Target, the phosphohistidine phosphatase SixA from Alteromonas (possibly a single domain of it): MNGVGQSLTRIFILRHGEAEASLSNDKKRQLTKRGRNQVKQASVDMQPFMQNLHGFQLALVSPYVRTQQTFDLVAMQYGVEKRIDTNDVTPNSSARDAADLLLGYSLEQQPINNVLVVSHMPLVSFLTAELAHLELPPIFSTSAFAVIDIVAEAGSGELICLHHQHD

Starting binder, a 121-residue nanobody (VHH): QVQLVESGGGLVQAGGSLRLSCAASGFISKNTVIWWYRQAPGKEREWVAAIYTGSGETWYADSVKGRFTISRDNAKNTVYLQMNSLKPEDTAVYYCNVFVYRNYLVTKTYWGQGTQVTVSA

The site on SixA is largely nonpolar. It comprises Pro122 and Phe126 in helices, Arg15, Leu159 and Leu162 in strands, and the loop residues Pro91, Asn92, Met121, Leu136, Pro137, Pro138, Ile139 and His164. Residues are numbered sequentially along each chain, without an antibody numbering scheme.

In the starting design, the nanobody's CDR3 lies along the target's Leu136–Ile139 loop, using Phe99, Tyr101, Tyr104, Val106 and Thr109, with Tyr52 of CDR2 alongside. Binder Trp35, Trp47 and Trp59 together cover target Met121, Pro122 and Phe126. Binder Glu57 forms a salt bridge with target Arg15, and binder Asp62 hydrogen-bonds to target Asn92.

All structures and outcomes here are computed predictions, and none comes from an experiment. Each variant carries one substitution in the binder and is compared with the running best, which is initially the starting design.

## Variant 1: position 59

The CDR2 substitution p.Trp59Tyr underperforms in silico by a wide margin. In the starting design, Trp59 rests against target Met121 and Pro122, whereas the model cannot place the variant on the target reliably. Tyrosine is still aromatic, but its ring is smaller and carries a polar hydroxyl. The breadth of the indole may be needed to cover this nonpolar patch.

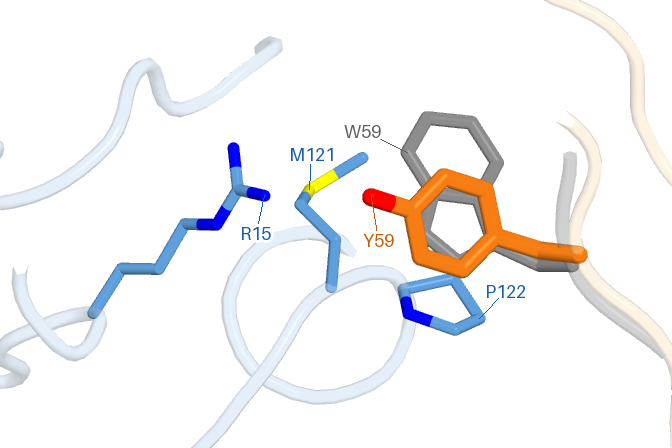
Close-up of p.Trp59Tyr laid onto the earlier design's pose, with the old side chain in gray, the new one in orange and target Arg15, Met121 and Pro122 in blue. In every panel, a dashed line is a polar contact in that particular model; the description keeps to bonds found in a majority of the models.

## Variant 2: position 101

With p.Tyr101Asp in CDR3, the nanobody is much less likely to bind, by the model. Tyr101 lies against target Pro138 and Ile139 and hydrogen-bonds to the backbone of Pro137. The variant yields no dependable complex. A short, charged side chain is costly to bury and is probably a poor replacement for a ring beside these nonpolar residues.

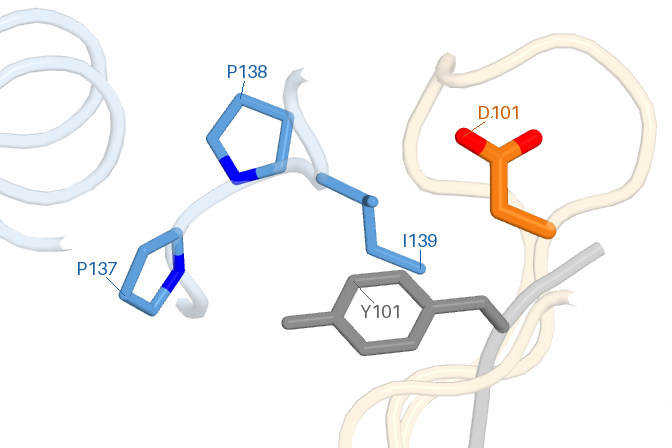
Close-up of p.Tyr101Asp with target Pro137, Pro138 and Ile139.

## Variant 3: position 101

In silico, p.Tyr101Pro falls far below the starting design. Its placement is too uncertain to show what replaces the tyrosine's contacts with target Pro137, Pro138 and Ile139. Proline is nonpolar but has little reach, and it restricts the backbone, so both lost contact and a distorted CDR3 are plausible causes.

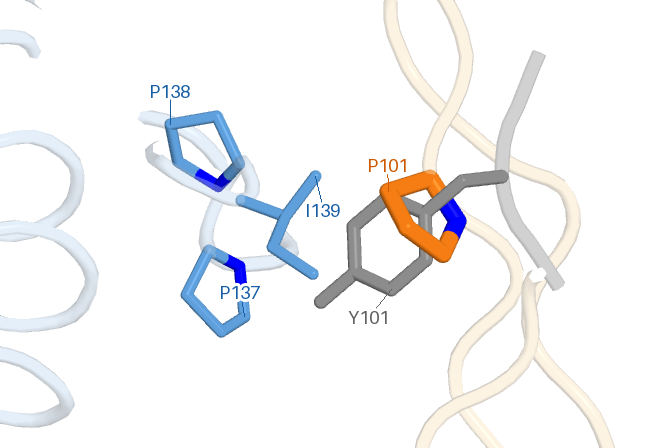
Close-up of p.Tyr101Pro laid onto the earlier design's pose, with target Pro137, Pro138 and Ile139.

## Variant 4: position 57

The model rates p.Glu57Arg, in CDR2, as far less likely to bind. The original glutamate pairs with target Arg15, and the variant has no trustworthy docked arrangement. Reversing the charge removes the salt bridge and would bring two positive groups together, which probably accounts for the loss.

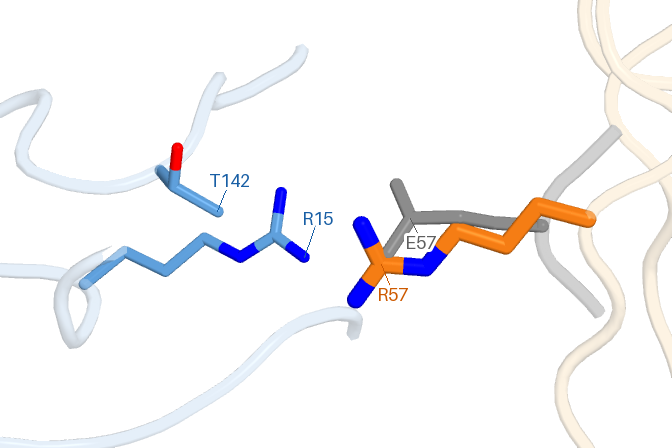
Close-up of p.Glu57Arg laid onto the earlier design's pose, with target Arg15 and Thr142.

## Variant 5: position 32

The CDR1 substitution p.Thr32Ala outperforms the starting design in silico and becomes the running best. Neither threonine nor alanine keeps in contact with the target here. Elsewhere, binder Asp62 gains a backbone hydrogen bond to target Asn92. The smaller side chain may let the loop settle differently, but the contacts offer no direct explanation.

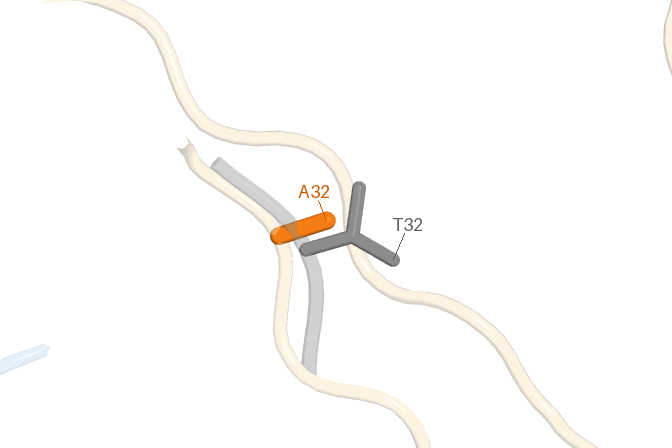
Close-up of p.Thr32Ala, with no target residue near enough to be drawn.

## Variant 6: position 104

Added to the Ala32 design, p.Tyr104Gly in CDR3 makes binding much less likely, by the model. Tyr104 shares a main-chain hydrogen bond with target Ile139 and presses against Ile139 and His164. Glycine keeps the bond but loses the packing. Binder Trp35 also loses touch with target Pro122, and the backbone bond from binder Asp62 to target Asn92 disappears. The main-chain pairing therefore seems insufficient without the ring.

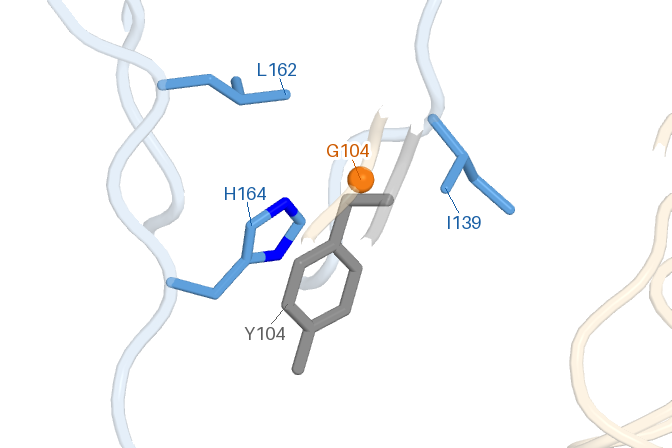
Close-up of p.Tyr104Gly with target Ile139, Leu162 and His164.

## Variant 7: position 109

The CDR3 substitution p.Thr109Asn leaves predicted binding about the same, and it is not kept. Asparagine contacts target Leu136, as threonine does. This contact appears not to require the threonine's branched shape.

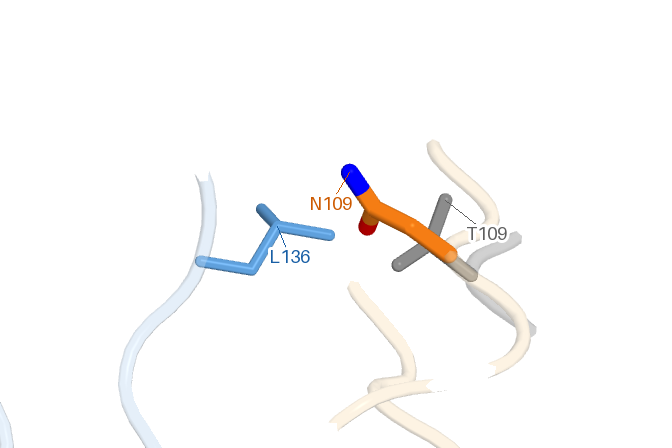
Close-up of p.Thr109Asn with target Leu136.

## Variant 8: position 59

Against the running best, p.Trp59Asp underperforms heavily in silico. The tryptophan's packing with target Met121 and Pro122 gives way to a complex that the model cannot resolve with confidence. Aspartate offers a charge and very little nonpolar surface. Taken with the tyrosine variant, this suggests that the patch needs a large hydrophobic face.

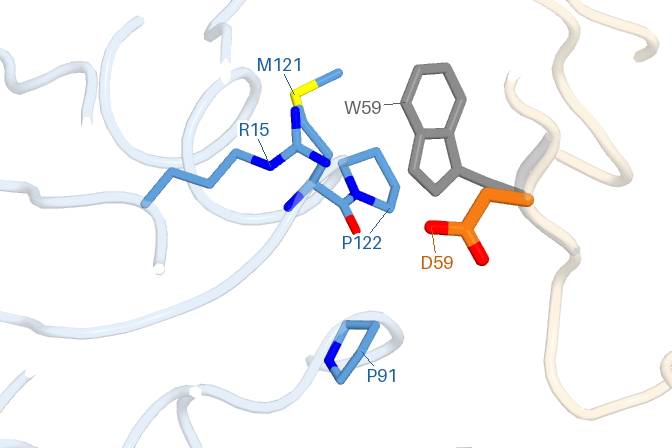
Close-up of p.Trp59Asp laid onto the earlier design's pose, with target Arg15, Pro91, Met121 and Pro122.

## Variant 9: position 101

A nanobody carrying p.Tyr101Trp is far less likely to bind, by the model. In the running best, Tyr101 sits against target Pro138 and Ile139, but the tryptophan variant settles into no reliable position. Aromatic character alone is apparently not enough, and the wider indole may not fit the space beside the target loop.

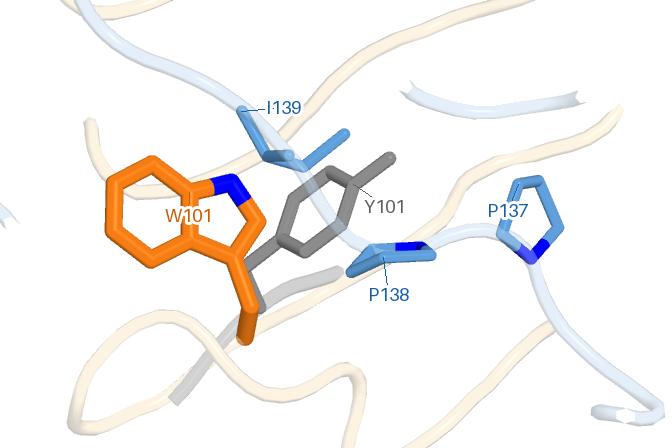
Close-up of p.Tyr101Trp with target Pro137, Pro138 and Ile139.

## Variant 10: position 53

In CDR2, p.Thr53Ser performs on a par with the running best in silico and is not retained. Neither residue makes a lasting contact with the target. Removing a methyl group while keeping the hydroxyl seems to matter little here.

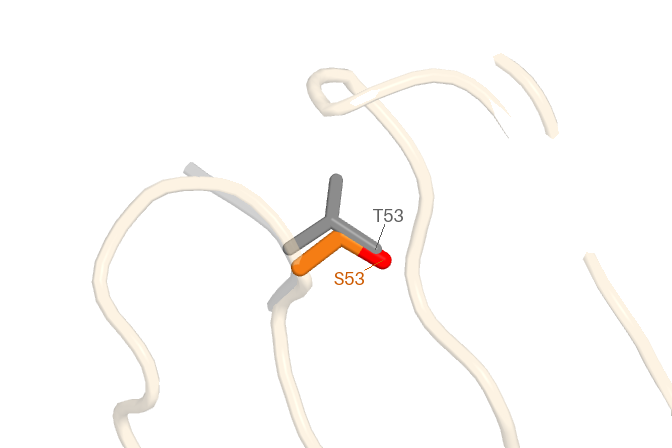
Close-up of p.Thr53Ser, with no target residue within drawing distance.

## Variant 11: position 99

The CDR3 substitution p.Phe99Leu is more likely to bind, by the model, and joins Ala32 in the running best. Phenylalanine contacts target Leu136 and Pro137, while leucine in this variant contacts Pro137 alone. Added contact thus does not explain the gain. A smaller, more flexible hydrophobic side chain may sit more comfortably against the loop.

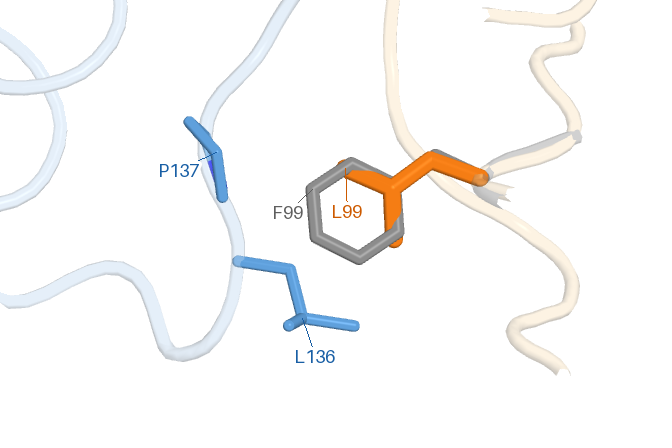
Close-up of p.Phe99Leu with target Leu136 and Pro137.

## Variant 12: position 104

Made now on the design with Ala32 and Leu99, p.Tyr104Gly underperforms in silico, plainly but less severely than before. The main-chain bond to target Ile139 again survives, while the packing with Ile139 and His164 is lost, as is the backbone bond from binder Asp62 to target Asn92. Leu99 may soften the penalty, but the tyrosine is favored in both settings.

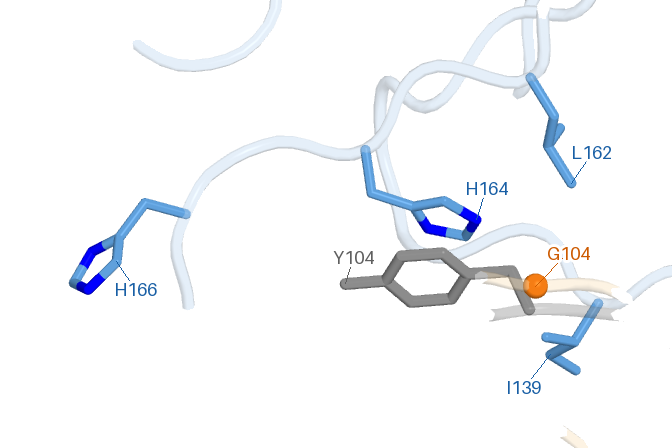
Close-up of p.Tyr104Gly with target Ile139, Leu162, His164 and His166.

## Variant 13: position 106

Predicted binding drops sharply with p.Val106Ile in CDR3. Valine nestles against target Leu136, whereas the isoleucine variant cannot be docked with any certainty. Both residues are hydrophobic and branched, and they differ by only a methylene group. The result suggests a tight fit with little room for added bulk.

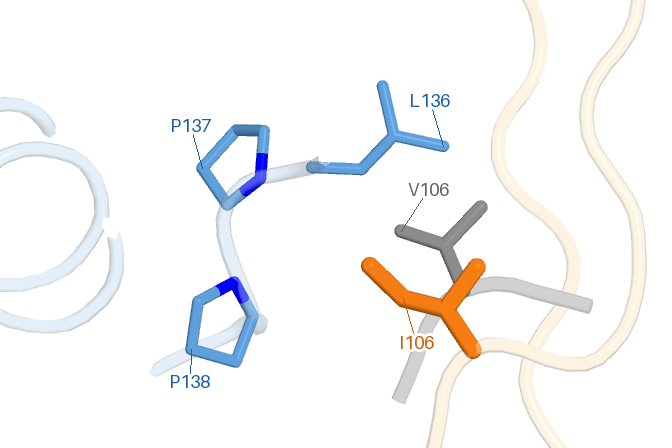
Close-up of p.Val106Ile with target Leu136, Pro137 and Pro138.

## Variant 14: position 109

The model finds little to separate p.Thr109Ser from the running best, so threonine stays. Serine only grazes target Leu136, and a salt bridge between binder Lys65 and target Asp26 is lost elsewhere. Neither change appears costly. Together with the asparagine variant, this points to a minor role for position 109.

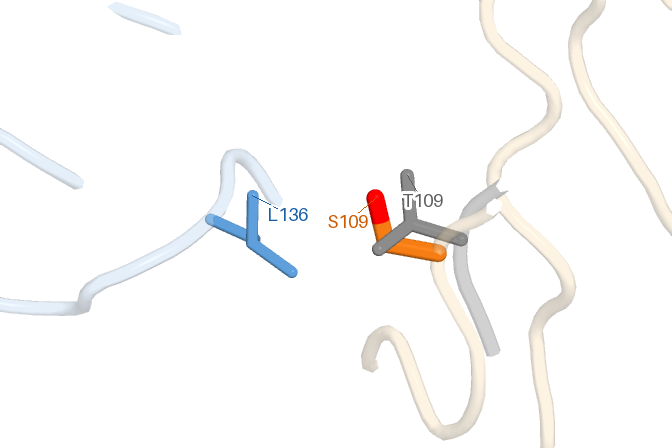
Close-up of p.Thr109Ser with target Leu136.

## Variant 15: position 101

The substitution p.Tyr101Ala greatly underperforms the running best in silico. Alanine still touches target Ile139, but lacks the tyrosine's contact with Pro138 and its hydrogen bond to the Pro137 backbone. Binder Leu105 gains contact with target Leu162, while binder Trp47 parts from target Phe126. These shifts suggest that the ring helps to seat the nanobody as a whole.

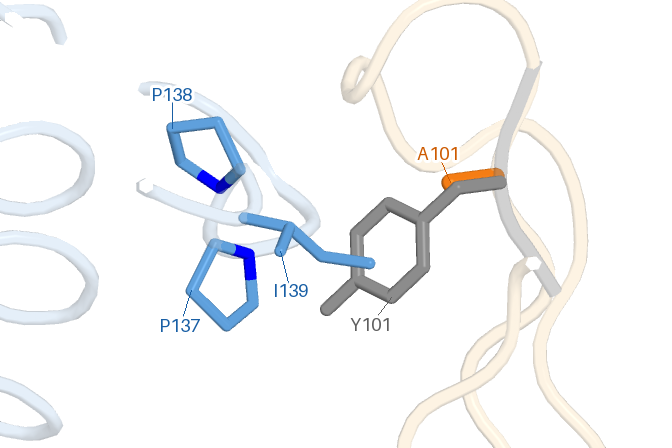
Close-up of p.Tyr101Ala with target Pro137, Pro138 and Ile139.

## Variant 16: position 101

By the model, p.Tyr101Phe is much less likely to bind. Phenylalanine keeps the contact with target Ile139 but loses the packing with Pro138 and the hydrogen bond to Pro137. The backbone bond from binder Asp62 to target Asn92 also goes. Only the hydroxyl has been removed, so that group seems important, whether for hydrogen bonding or for positioning the ring.

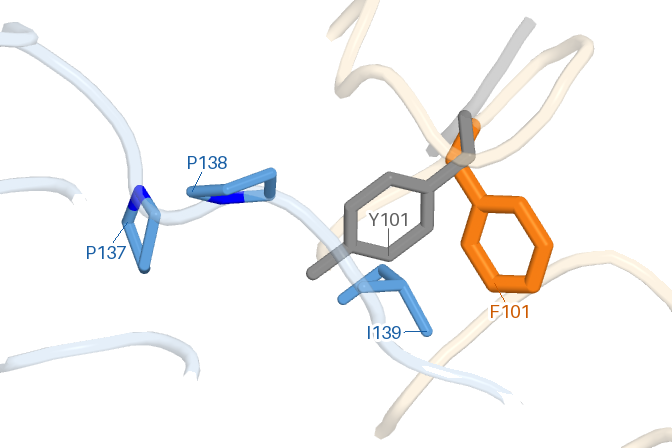
Close-up of p.Tyr101Phe with target Pro137, Pro138 and Ile139.

## Variant 17: position 104

In silico, p.Tyr104Ile trails the running best by a large margin. Isoleucine preserves the main-chain bond to target Ile139 and the contacts with Ile139 and His164, and it also reaches Leu162. Elsewhere, binder Trp47 loses contact with target Asn92. The local contacts do not explain so large a drop. As with glycine, the flat ring of tyrosine may be what is missing.

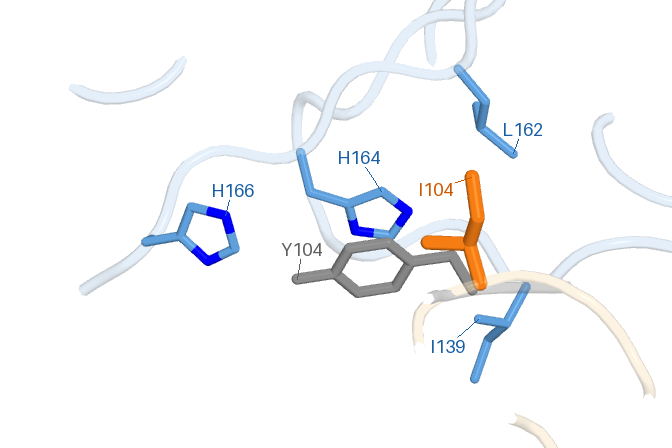
Close-up of p.Tyr104Ile with target Ile139, Leu162, His164 and His166.

## Variant 18: position 33

The CDR1 substitution p.Val33Thr outperforms the running best in silico and is carried forward. Valine lies against target Ile139, while the similarly shaped but more polar threonine only brushes it. Binder Trp47 loses contact with target Asn92, and binder Tyr101 loses its hydrogen bond to the backbone of target Pro137. These changes leave the gain unexplained, and they suggest that the value of Tyr101 does not rest on that bond alone.

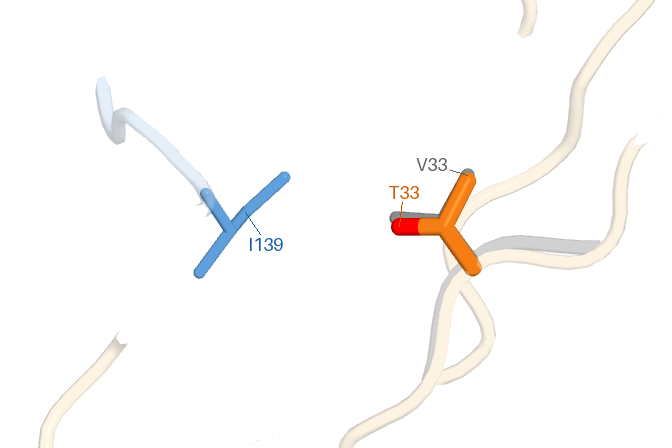
Close-up of p.Val33Thr with target Ile139.

## Final design

The overall best is p.Thr32Ala + p.Val33Thr + p.Phe99Leu. By the model, it is far more likely to bind than the starting design, and its interface is predicted with confidence. In this complex, binder Leu99 contacts target Leu136 as well as Pro137, and binder Trp35 contacts both Pro122 and Phe126.

Final sequence: QVQLVESGGGLVQAGGSLRLSCAASGFISKNATIWWYRQAPGKEREWVAAIYTGSGETWYADSVKGRFTISRDNAKNTVYLQMNSLKPEDTAVYYCNVLVYRNYLVTKTYWGQGTQVTVSA

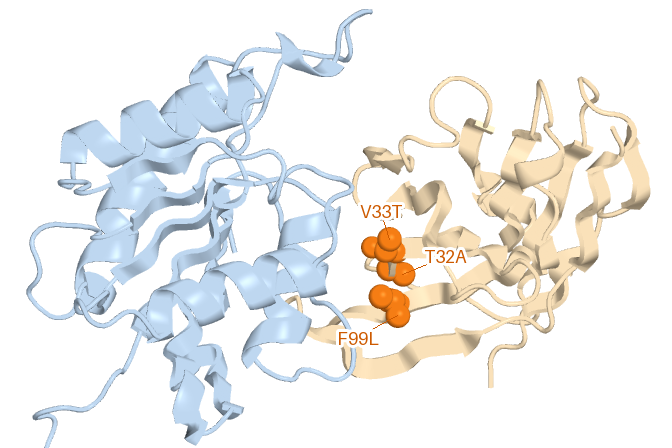
The whole final complex, with the target in pale blue, the binder in pale orange and the side chains that differ from the start as orange spheres.

## What this target wants from a binder

The predictions favor a closely fitted nonpolar surface along the target's Leu136–Ile139 loop. Binder position 101 prefers tyrosine, against Pro138 and Ile139, over every alternative tried, including phenylalanine and tryptophan. Position 104 also prefers tyrosine, which combines a main-chain bond to Ile139 with packing against His164. Beside target Leu136 and Pro137, moderate size is favored: leucine over phenylalanine at 99, and valine over isoleucine at 106.

Elsewhere, the predictions favor tryptophan at binder position 59, over target Met121 and Pro122, and glutamate at 57, opposite target Arg15. Binder Trp35, Trp47, Tyr52 and Asp62 also contribute contacts, but their preferences are untested. Alanine at 32 and threonine at 33 are favored despite little or no direct contact, while positions 53 and 109 tolerate the small polar replacements tried.

The changes to avoid, by the model, are a positive charge facing target Arg15, a smaller or charged residue at binder position 59, extra bulk at 106, and replacement of the tyrosine at 101 or 104. The predicted gains all come from modest reductions in size or hydrophobicity near these anchors, with the anchors themselves left intact.